# Mutating a minibinder against a DUF4468 domain-containing protein

The target is a DUF4468 domain-containing protein from an Acidobacteriota bacterium, possibly a single domain of it.

Target sequence: MLPYVISSLLWAQDPQANLPSTISPTIRELWDKKDVWLLKRVQAVGSIVGSKLITVATVRVTEESTMIQGIALILDEDDQYLFSIDEANEYLKKLSFLSTKLTNPMSSEETYTFTSENGIRIVYSPKGTSSFIELNNIKLTQRQLADLIKLFEKALNAKKSS

The starting minibinder has 84 residues: MDKELKKFVKEKNKFVDENFEDEEDRKKGKKLVKAFKAEYEYDPNPPSNIEVDPNGSKGEEKAEELAKLIQDAFKYLAKKRKKR

The two are predicted to dock like this:
Amino acid sequence: MLPYVISSLLWAQDPQANLPSTISPTIRELWDKKDVWLLKRVQAVGSIVGSKLITVATVRVTEESTMIQGIALILDEDDQYLFSIDEANEYLKKLSFLSTKLTNPMSSEETYTFTSENGIRIVYSPKGTSSFIELNNIKLTQRQLADLIKLFEKALNAKKSS
Amino acid sequence: MDKELKKFVKEKNKFVDENFEDEEDRKKGKKLVKAFKAEYEYDPNPPSNIEVDPNGSKGEEKAEELAKLIQDAFKYLAKKRKKR
């Protein structure tokens, strides 16, 4: 039951936790926090080469004793999208759902669009046997989507506590 | 191992005291040294990439130097563990 919510322990013990404005930060909020020096740890898990390079990485950001873990999806070198562990698990479900649609393209005439809290967007566009998936305007083949799913699974399983 | 980590924490805190003249920067540097200690105790393996993200103008060059020293400390401590 005890996944990657390590930083929540520190937030629960923070004296400011009793103030409404001190609700535990998301990974994105800590990552972008100003006027502090942060230790940011990034570990690439793997990449997919399409029209752009798509890299999946585990990430952790630490301020003093507060650690927040997450997953990053990095498009080329500059476009980084951070997921909490819970967000990454939900996104994995969306990717898997879309994979089934791409495998059986004649089964649906509907467009599916999913946008994560971090702003990354994935779209299934039905066109019969020419149906396709786009991740932020990057077309993915069925193989590439399957590989992306495997990388997310690998990242979510990496460095599990024993 | 705790002795080696304590030595590096003490040395990096001394670096902060000696190289950051602005009091606010010294506080930030010491918090970063605490972050290093916490990260090492959680996962002592050196990562492929460590960044210090100074979100201010003063001390940026010295903050990057401290980040390099921290990264080198991860690598040095990992090397000693493999030999012992």

The target's site runs from a loop bearing Asp35 and Trp37 along a strand from Leu38 to Ala44, and takes in nearby Arg60, Thr62, Glu64, Met67 and Gln69. The binder pairs its own strand with the target's and lays its second helix across the site.

All structures and outcomes here are computed predictions about the interface, not measurements. Each mutant is built on the parent sequence, meaning the best design so far. Residues belong to the binder unless marked as the target's.

## Glutamate 51 to isoleucine, proline 54 to valine

Strand residue Glu51 rests against target Lys40 and pairs with its backbone, while loop residue Pro54 only grazes target Trp37. Mutant versus parent sequence: predicted binding is better, and both mutations are carried forward.

Ile51 keeps the same contacts, Val54 packs against target Trp37, and the Asn55 backbone gains a hydrogen bond to that tryptophan. Better packing and the strand preference of branched side chains may both help, though neither mutation is isolated.

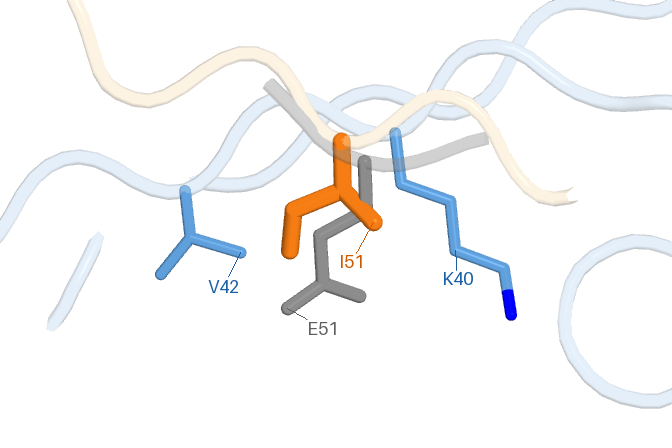
Glutamate 51 to isoleucine beside target Lys40 and Val42, with the old side chain gray, the new one orange and target residues blue. Throughout, dashed lines are the polar contacts of just the one model drawn; some don't hold up in repeat predictions, and the text doesn't count them.

## Alanine 35 to isoleucine, tyrosine 42 to leucine, serine 48 to glycine

In the second helix, Ala35 meets target Thr62 and Glu64, and Tyr42 meets target Arg60, Met67 and Gln69. Strand residue Ser48 brushes target Gln43. Set against the parent sequence, this mutant shows far inferior predicted binding.

Ile35 reaches more residues but loses alanine's backbone hydrogen bond to target Glu64, whose salt bridge with Lys34 also breaks. Leu42 and Gly48 make little contact. Crowding at position 35 is one possible cause.

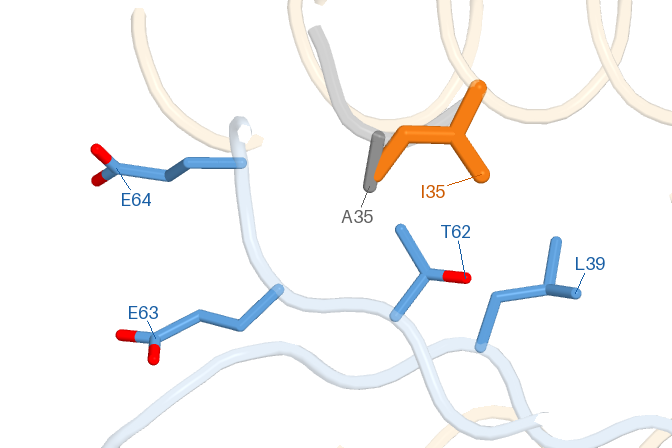
Alanine 35 to isoleucine, with target Leu39, Thr62, Glu63 and Glu64.

## Lysine 28 to methionine, glycine 29 to aspartate, tyrosine 42 to histidine

Along the same helix, Lys28 hydrogen-bonds to the backbone of target Asp35 and lies against target Trp37, which Gly29 skims. Tyr42 hydrogen-bonds to target Gln69. Next to the parent sequence, the mutant is predicted to bind far worse.

Met28 cannot make lysine's hydrogen bond, His42 bonds to target Arg60 instead, and Phe20 and Asp25 leave target Trp37. Disturbed packing around the tryptophan may contribute.

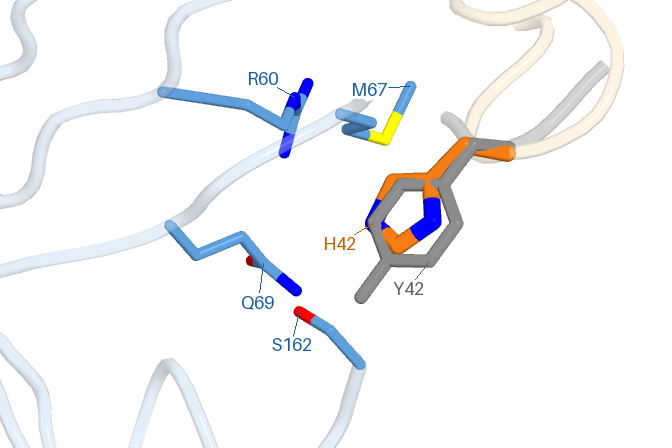
Tyrosine 42 to histidine, with target Arg60, Met67 and Gln69.

## Lysine 31 to phenylalanine, glutamate 39 to arginine, aspartate 43 to arginine

Helix residue Lys31 touches target Glu64. Glu39, farther along, and Asp43, in the following loop, both form salt bridges with target Arg41 and Arg60. By prediction, this mutant should bind far less tightly than the parent sequence.

No reliable bound arrangement emerges, so its contacts are unknown. Repulsion is a likely explanation, since two positive side chains replace the acids that faced the target's arginines.

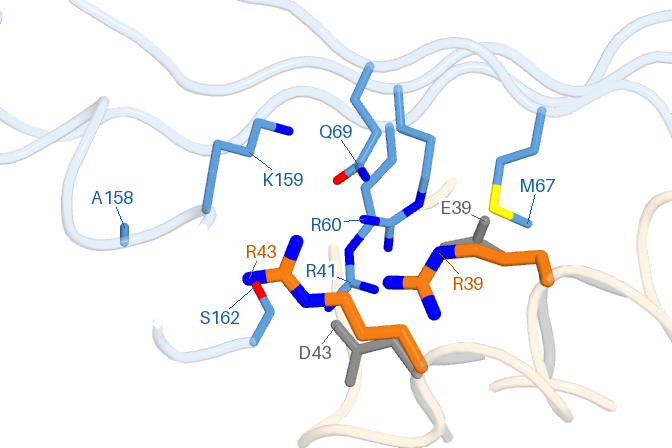
Glutamate 39 to arginine and aspartate 43 to arginine, laid onto the earlier design's pose near target Arg41 and Arg60.

## Isoleucine 50 to leucine

Strand residue Ile50 packs against target Leu39 and Arg41. Should the binder carry leucine here, its affinity is expected to hold about steady, so the parent sequence stays.

Leu50 touches the same residues, suggesting that this spot accepts either hydrophobic shape.

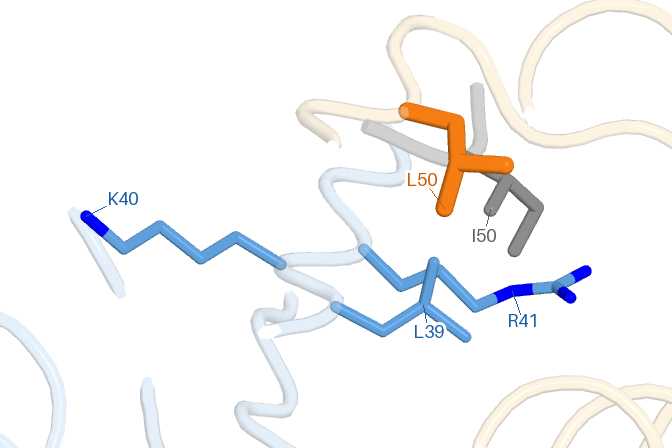
Isoleucine 50 to leucine, with target Leu39, Lys40 and Arg41.

## Alanine 35 to glutamine, phenylalanine 74 to tyrosine

Ala35 sits against target Thr62 and Glu64, and Phe74 reaches target Leu39 from the third helix. With these mutations, the modelled binder may well bind less avidly than the parent sequence.

Gln35 adds contact with target Glu63 but, like isoleucine, loses the backbone bond to target Glu64. Tyr74 leaves target Leu39. A small residue may suit position 35 best, although either mutation could be responsible.

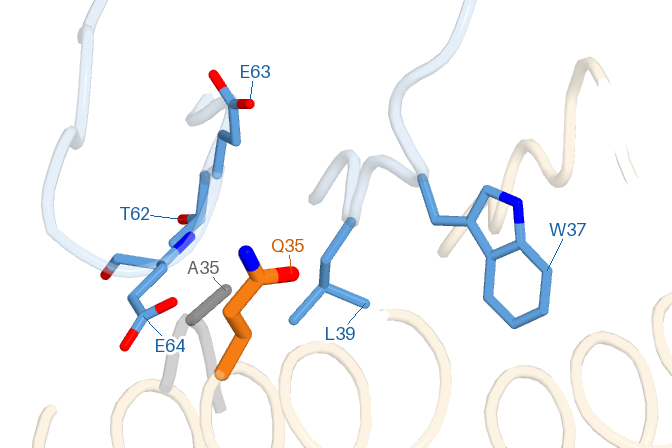
Alanine 35 to glutamine, with target Thr62, Glu63 and Glu64.

## Lysine 28 to proline, leucine 66 to phenylalanine

Lys28 contacts target Asp35 and Trp37, while Leu66 in the third helix scarcely reaches that tryptophan. Mutant versus parent sequence: computed binding is far worse.

Both new residues pack against target Trp37, but Asp25 and Asn55 lose their hold on it, and position 28 loses target Asp35. Proline lacks a backbone amide hydrogen and may distort the helix, while the larger phenylalanine may crowd its neighbors.

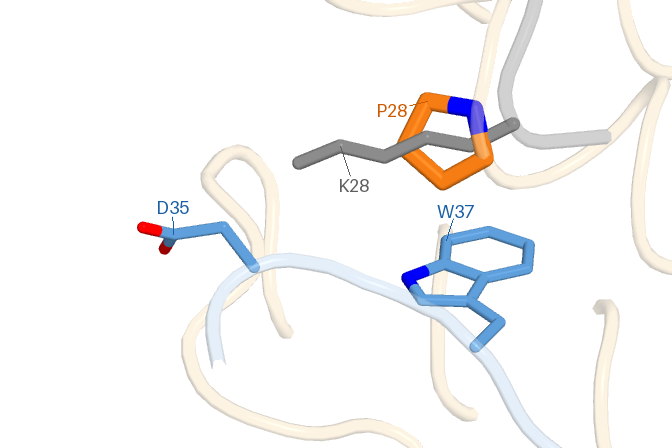
Lysine 28 to proline, with target Asp35 and Trp37.

## Valine 54 to leucine, glycine 56 to asparagine

In the loop after the strand, Val54 rests on target Trp37 and Gly56 lightly touches target Asp35. Set against the parent sequence, the mutant is nearly indistinguishable in predicted binding and is not kept.

Leu54 preserves the packing, and Asn56 finds no steady partner. Asn55 and Ser57 gain hydrogen bonds while Asp25, Leu32 and Ile51 lose packing contacts, changes that may offset one another.

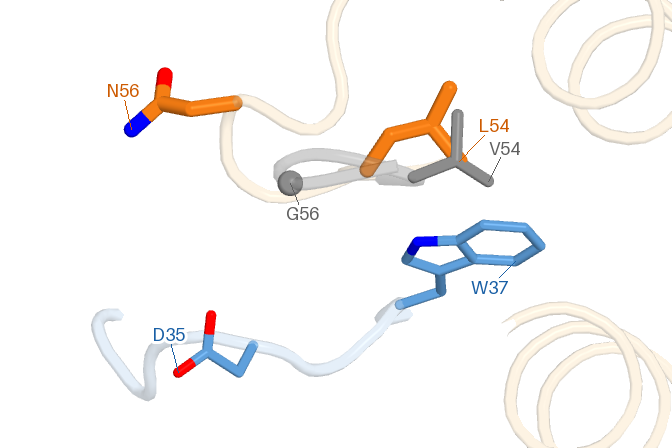
Valine 54 to leucine and glycine 56 to asparagine, with target Asp35 and Trp37.

## Tyrosine 42 to alanine, asparagine 55 to lysine, serine 57 to alanine

Tyr42 covers target Arg60, Met67 and Gln69. In the loop, Asn55 hydrogen-bonds to target Asp35 and Trp37, and Ser57 touches the latter. Next to the parent sequence, the mutant is predicted to bind about equally well, and it is set aside.

Ala42 retains only target Met67, and Ala57 stays on target Trp37. Lys55 loses the bond to target Asp35 and brings a like charge near target Lys40. The tyrosine appears dispensable here, although a helpful mutation could be masking its loss.

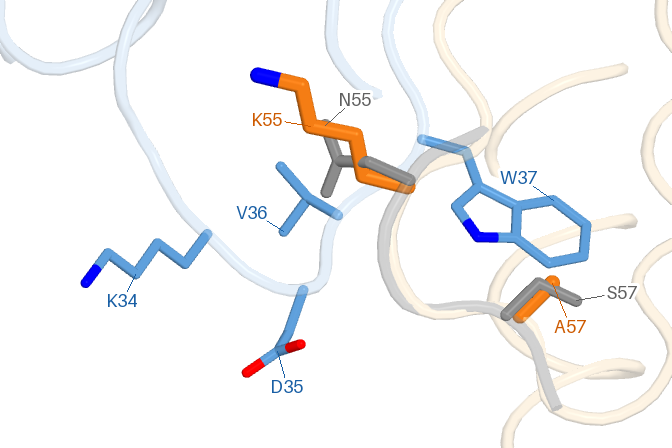
Asparagine 55 to lysine and serine 57 to alanine, with target Lys34 through Trp37.

## Isoleucine 51 to leucine, aspartate 53 to glutamate, valine 54 to leucine

Ile51 and Asp53 pair with the backbones of target Lys40 and Leu38, respectively. Asp53 also forms a salt bridge with that lysine, and Val54 meets target Trp37. By prediction, the mutant should bind about as well as the parent sequence, which is retained.

The strand pairing, salt bridge and tryptophan packing all survive, though Leu51 no longer packs against target Lys40. These conservative mutations probably preserve the chemistry that matters.

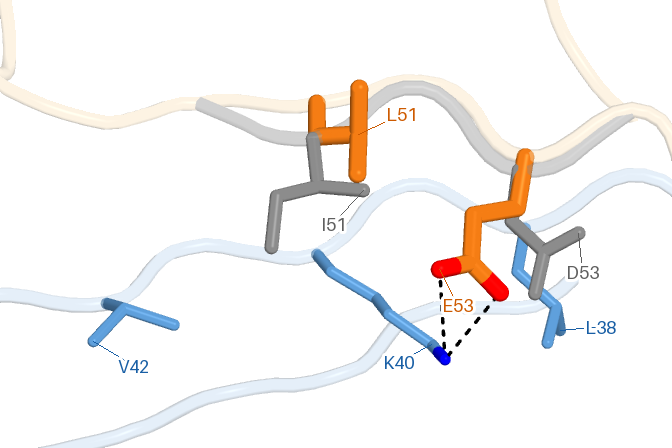
Aspartate 53 to glutamate and isoleucine 51 to leucine, with target Leu38, Lys40 and Val42.

## Lysine 31 to asparagine, glutamate 39 to tryptophan, valine 52 to leucine

Lys31 touches target Glu64, Glu39 bridges target Arg41 and Arg60, and strand residue Val52 grazes target Leu38 and Leu39. Should the binder carry these mutations, its affinity is expected to fall sharply.

Trp39 spreads over a broad patch but forms no salt bridges, and Asn49 loses its backbone pairing with target Val42. Contacts at positions 31 and 52 change little. Extra packing seems a poor substitute for complementary charge, though the tryptophan is not tested alone.

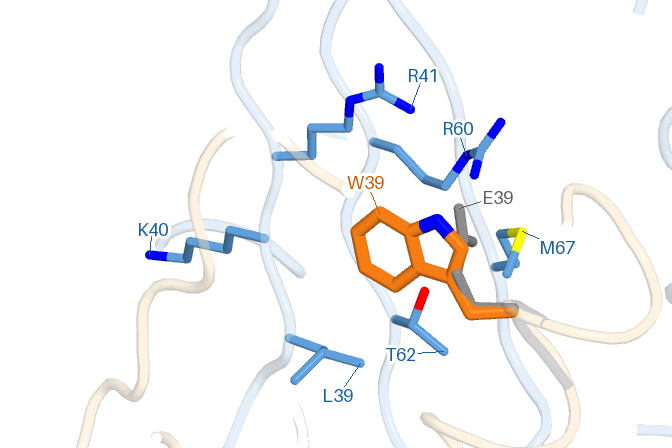
Glutamate 39 to tryptophan near target Arg41, Arg60 and Met67, with the old binder laid onto the new pose.

## Valine 54 to alanine

Val54 lies against target Trp37. With alanine here, the modelled binder may well bind less avidly than the parent sequence.

Ala54 still touches the tryptophan, but the Asn55 backbone loses its hydrogen bond to it. Since leucine is tolerated in two combinations, alanine probably offers too little hydrophobic surface.

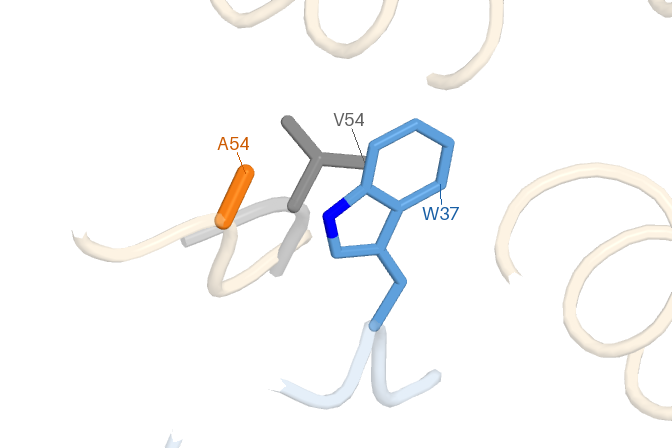
Valine 54 to alanine, with target Trp37.

## Leucine 32 to phenylalanine, phenylalanine 74 to tyrosine

Leu32 in the second helix contacts target Trp37 and Leu38, and Phe74 contacts target Leu39. Mutant versus parent sequence: predicted binding is far worse.

Phe32 adds target Leu39, and Glu39 gains contacts too, while Tyr74 has no steady partner on the target. The contacts do not readily explain so large a drop. Both mutants carrying Tyr74 fare poorly, hinting that its hydroxyl is unwelcome.

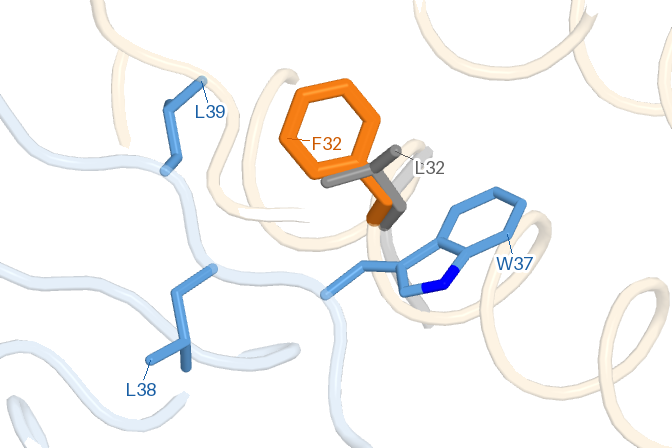
Leucine 32 to phenylalanine, with target Trp37, Leu38 and Leu39.

## Serine 57 to alanine

Loop residue Ser57 sits against target Trp37. Set against the parent sequence, the alanine mutant shows superior predicted binding and becomes the new parent sequence.

Ala57 keeps that contact. Elsewhere, Ser48 gains hydrogen bonds to target Val42 and Gln43, and Phe36 reaches target Leu39, although Glu39 loses its salt bridge with target Arg41. A methyl group may suit the tryptophan better than a hydroxyl. This benefit may have hidden a cost in the earlier mutant containing Ala57.

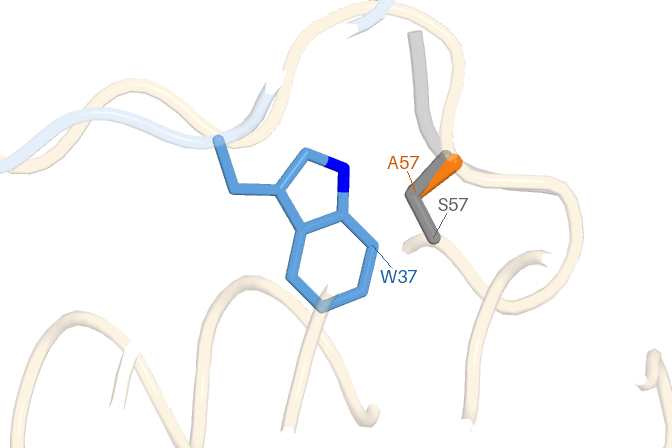
Serine 57 to alanine, with target Trp37.

## Leucine 66 to serine

Leu66 makes only glancing contact with target Trp37. Next to the parent sequence, the serine mutant is predicted to bind far worse.

Ser66 has no steady target contact. Despite some gains elsewhere, Asp25 leaves target Trp37 and Lys28 loses its bond to target Asp35. Leucine probably supports the helices that present these residues, a job that a small polar side chain does poorly.

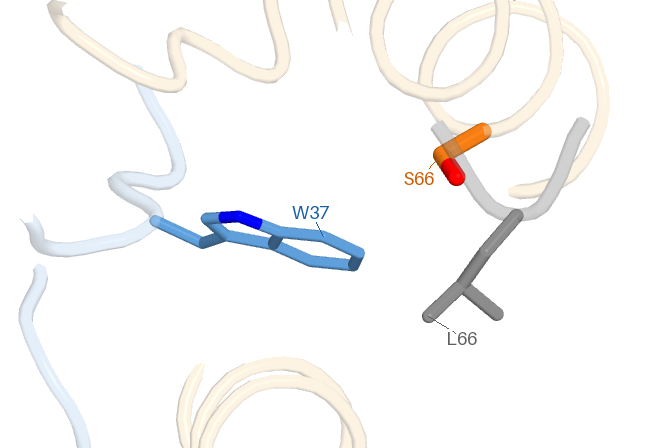
Leucine 66 to serine, with target Trp37.

## Asparagine 45 to serine, isoleucine 50 to leucine, asparagine 55 to aspartate

Loop residues Asn45 and Asn55 hydrogen-bond through their backbones to target Arg41 and Trp37, respectively, and Ile50 touches target Leu39. By prediction, the mutant should bind more tightly than the parent sequence, and all three mutations are kept.

Ser45 adds a hydrogen bond to target Arg41, against which Leu50 also packs. Asp55 bonds to the backbone of target Asp35 despite their like charges. Salt bridges return between Glu39 and target Arg41 and between Asp43 and target Arg60. Leu50 alone is neutral in an earlier parent sequence, so the loop mutations may matter more.

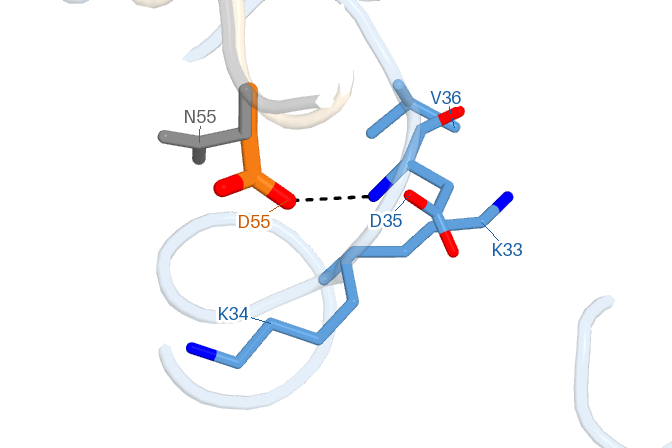
Asparagine 55 to aspartate, with target Lys33 through Val36.

## The resulting design

The best design combines glutamate 51 to isoleucine, proline 54 to valine, serine 57 to alanine, asparagine 45 to serine, isoleucine 50 to leucine and asparagine 55 to aspartate. It is predicted to bind far better than the starting design, and its interface is modelled with confidence.

Final sequence: MDKELKKFVKEKNKFVDENFEDEEDRKKGKKLVKAFKAEYEYDPSPPSNLIVDVDGAKGEEKAEELAKLIQDAFKYLAKKRKKR

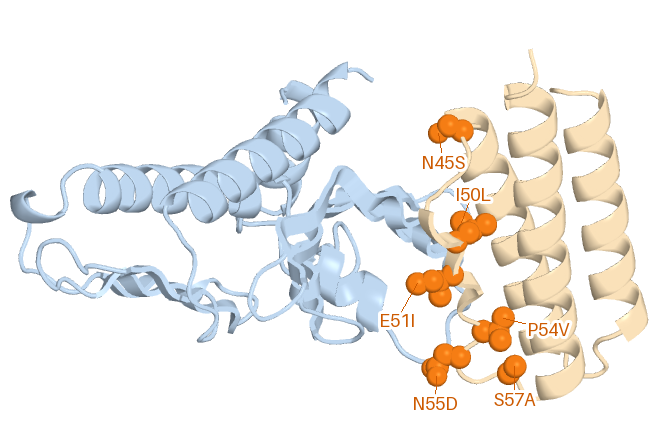
The final complex, with the target pale blue, the binder pale orange and side chains that differ from the start as orange spheres.

## What this target wants from a binder

The predictions favor nonpolar packing around target Trp37: leucine at 32, valine or leucine at 54 and alanine at 57, with Lys28 reaching the backbone of target Asp35. They also favor a strand paired with target Leu38, Lys40 and Val42, carrying isoleucine or leucine at 50 and 51 and an acid at 53. Target Arg41 and Arg60 are best met by acids at 39 and 43. Ser45 and Asp55 add hydrogen bonds, though their benefit is seen only in combination.

The predictions argue against shrinking Val54 to alanine or replacing Leu66 with serine. Less certainly, because these mutations come in groups, they disfavor arginine at 39 and 43, tryptophan at 39, larger residues at 32 and 35, methionine or proline at 28, and tyrosine at 74.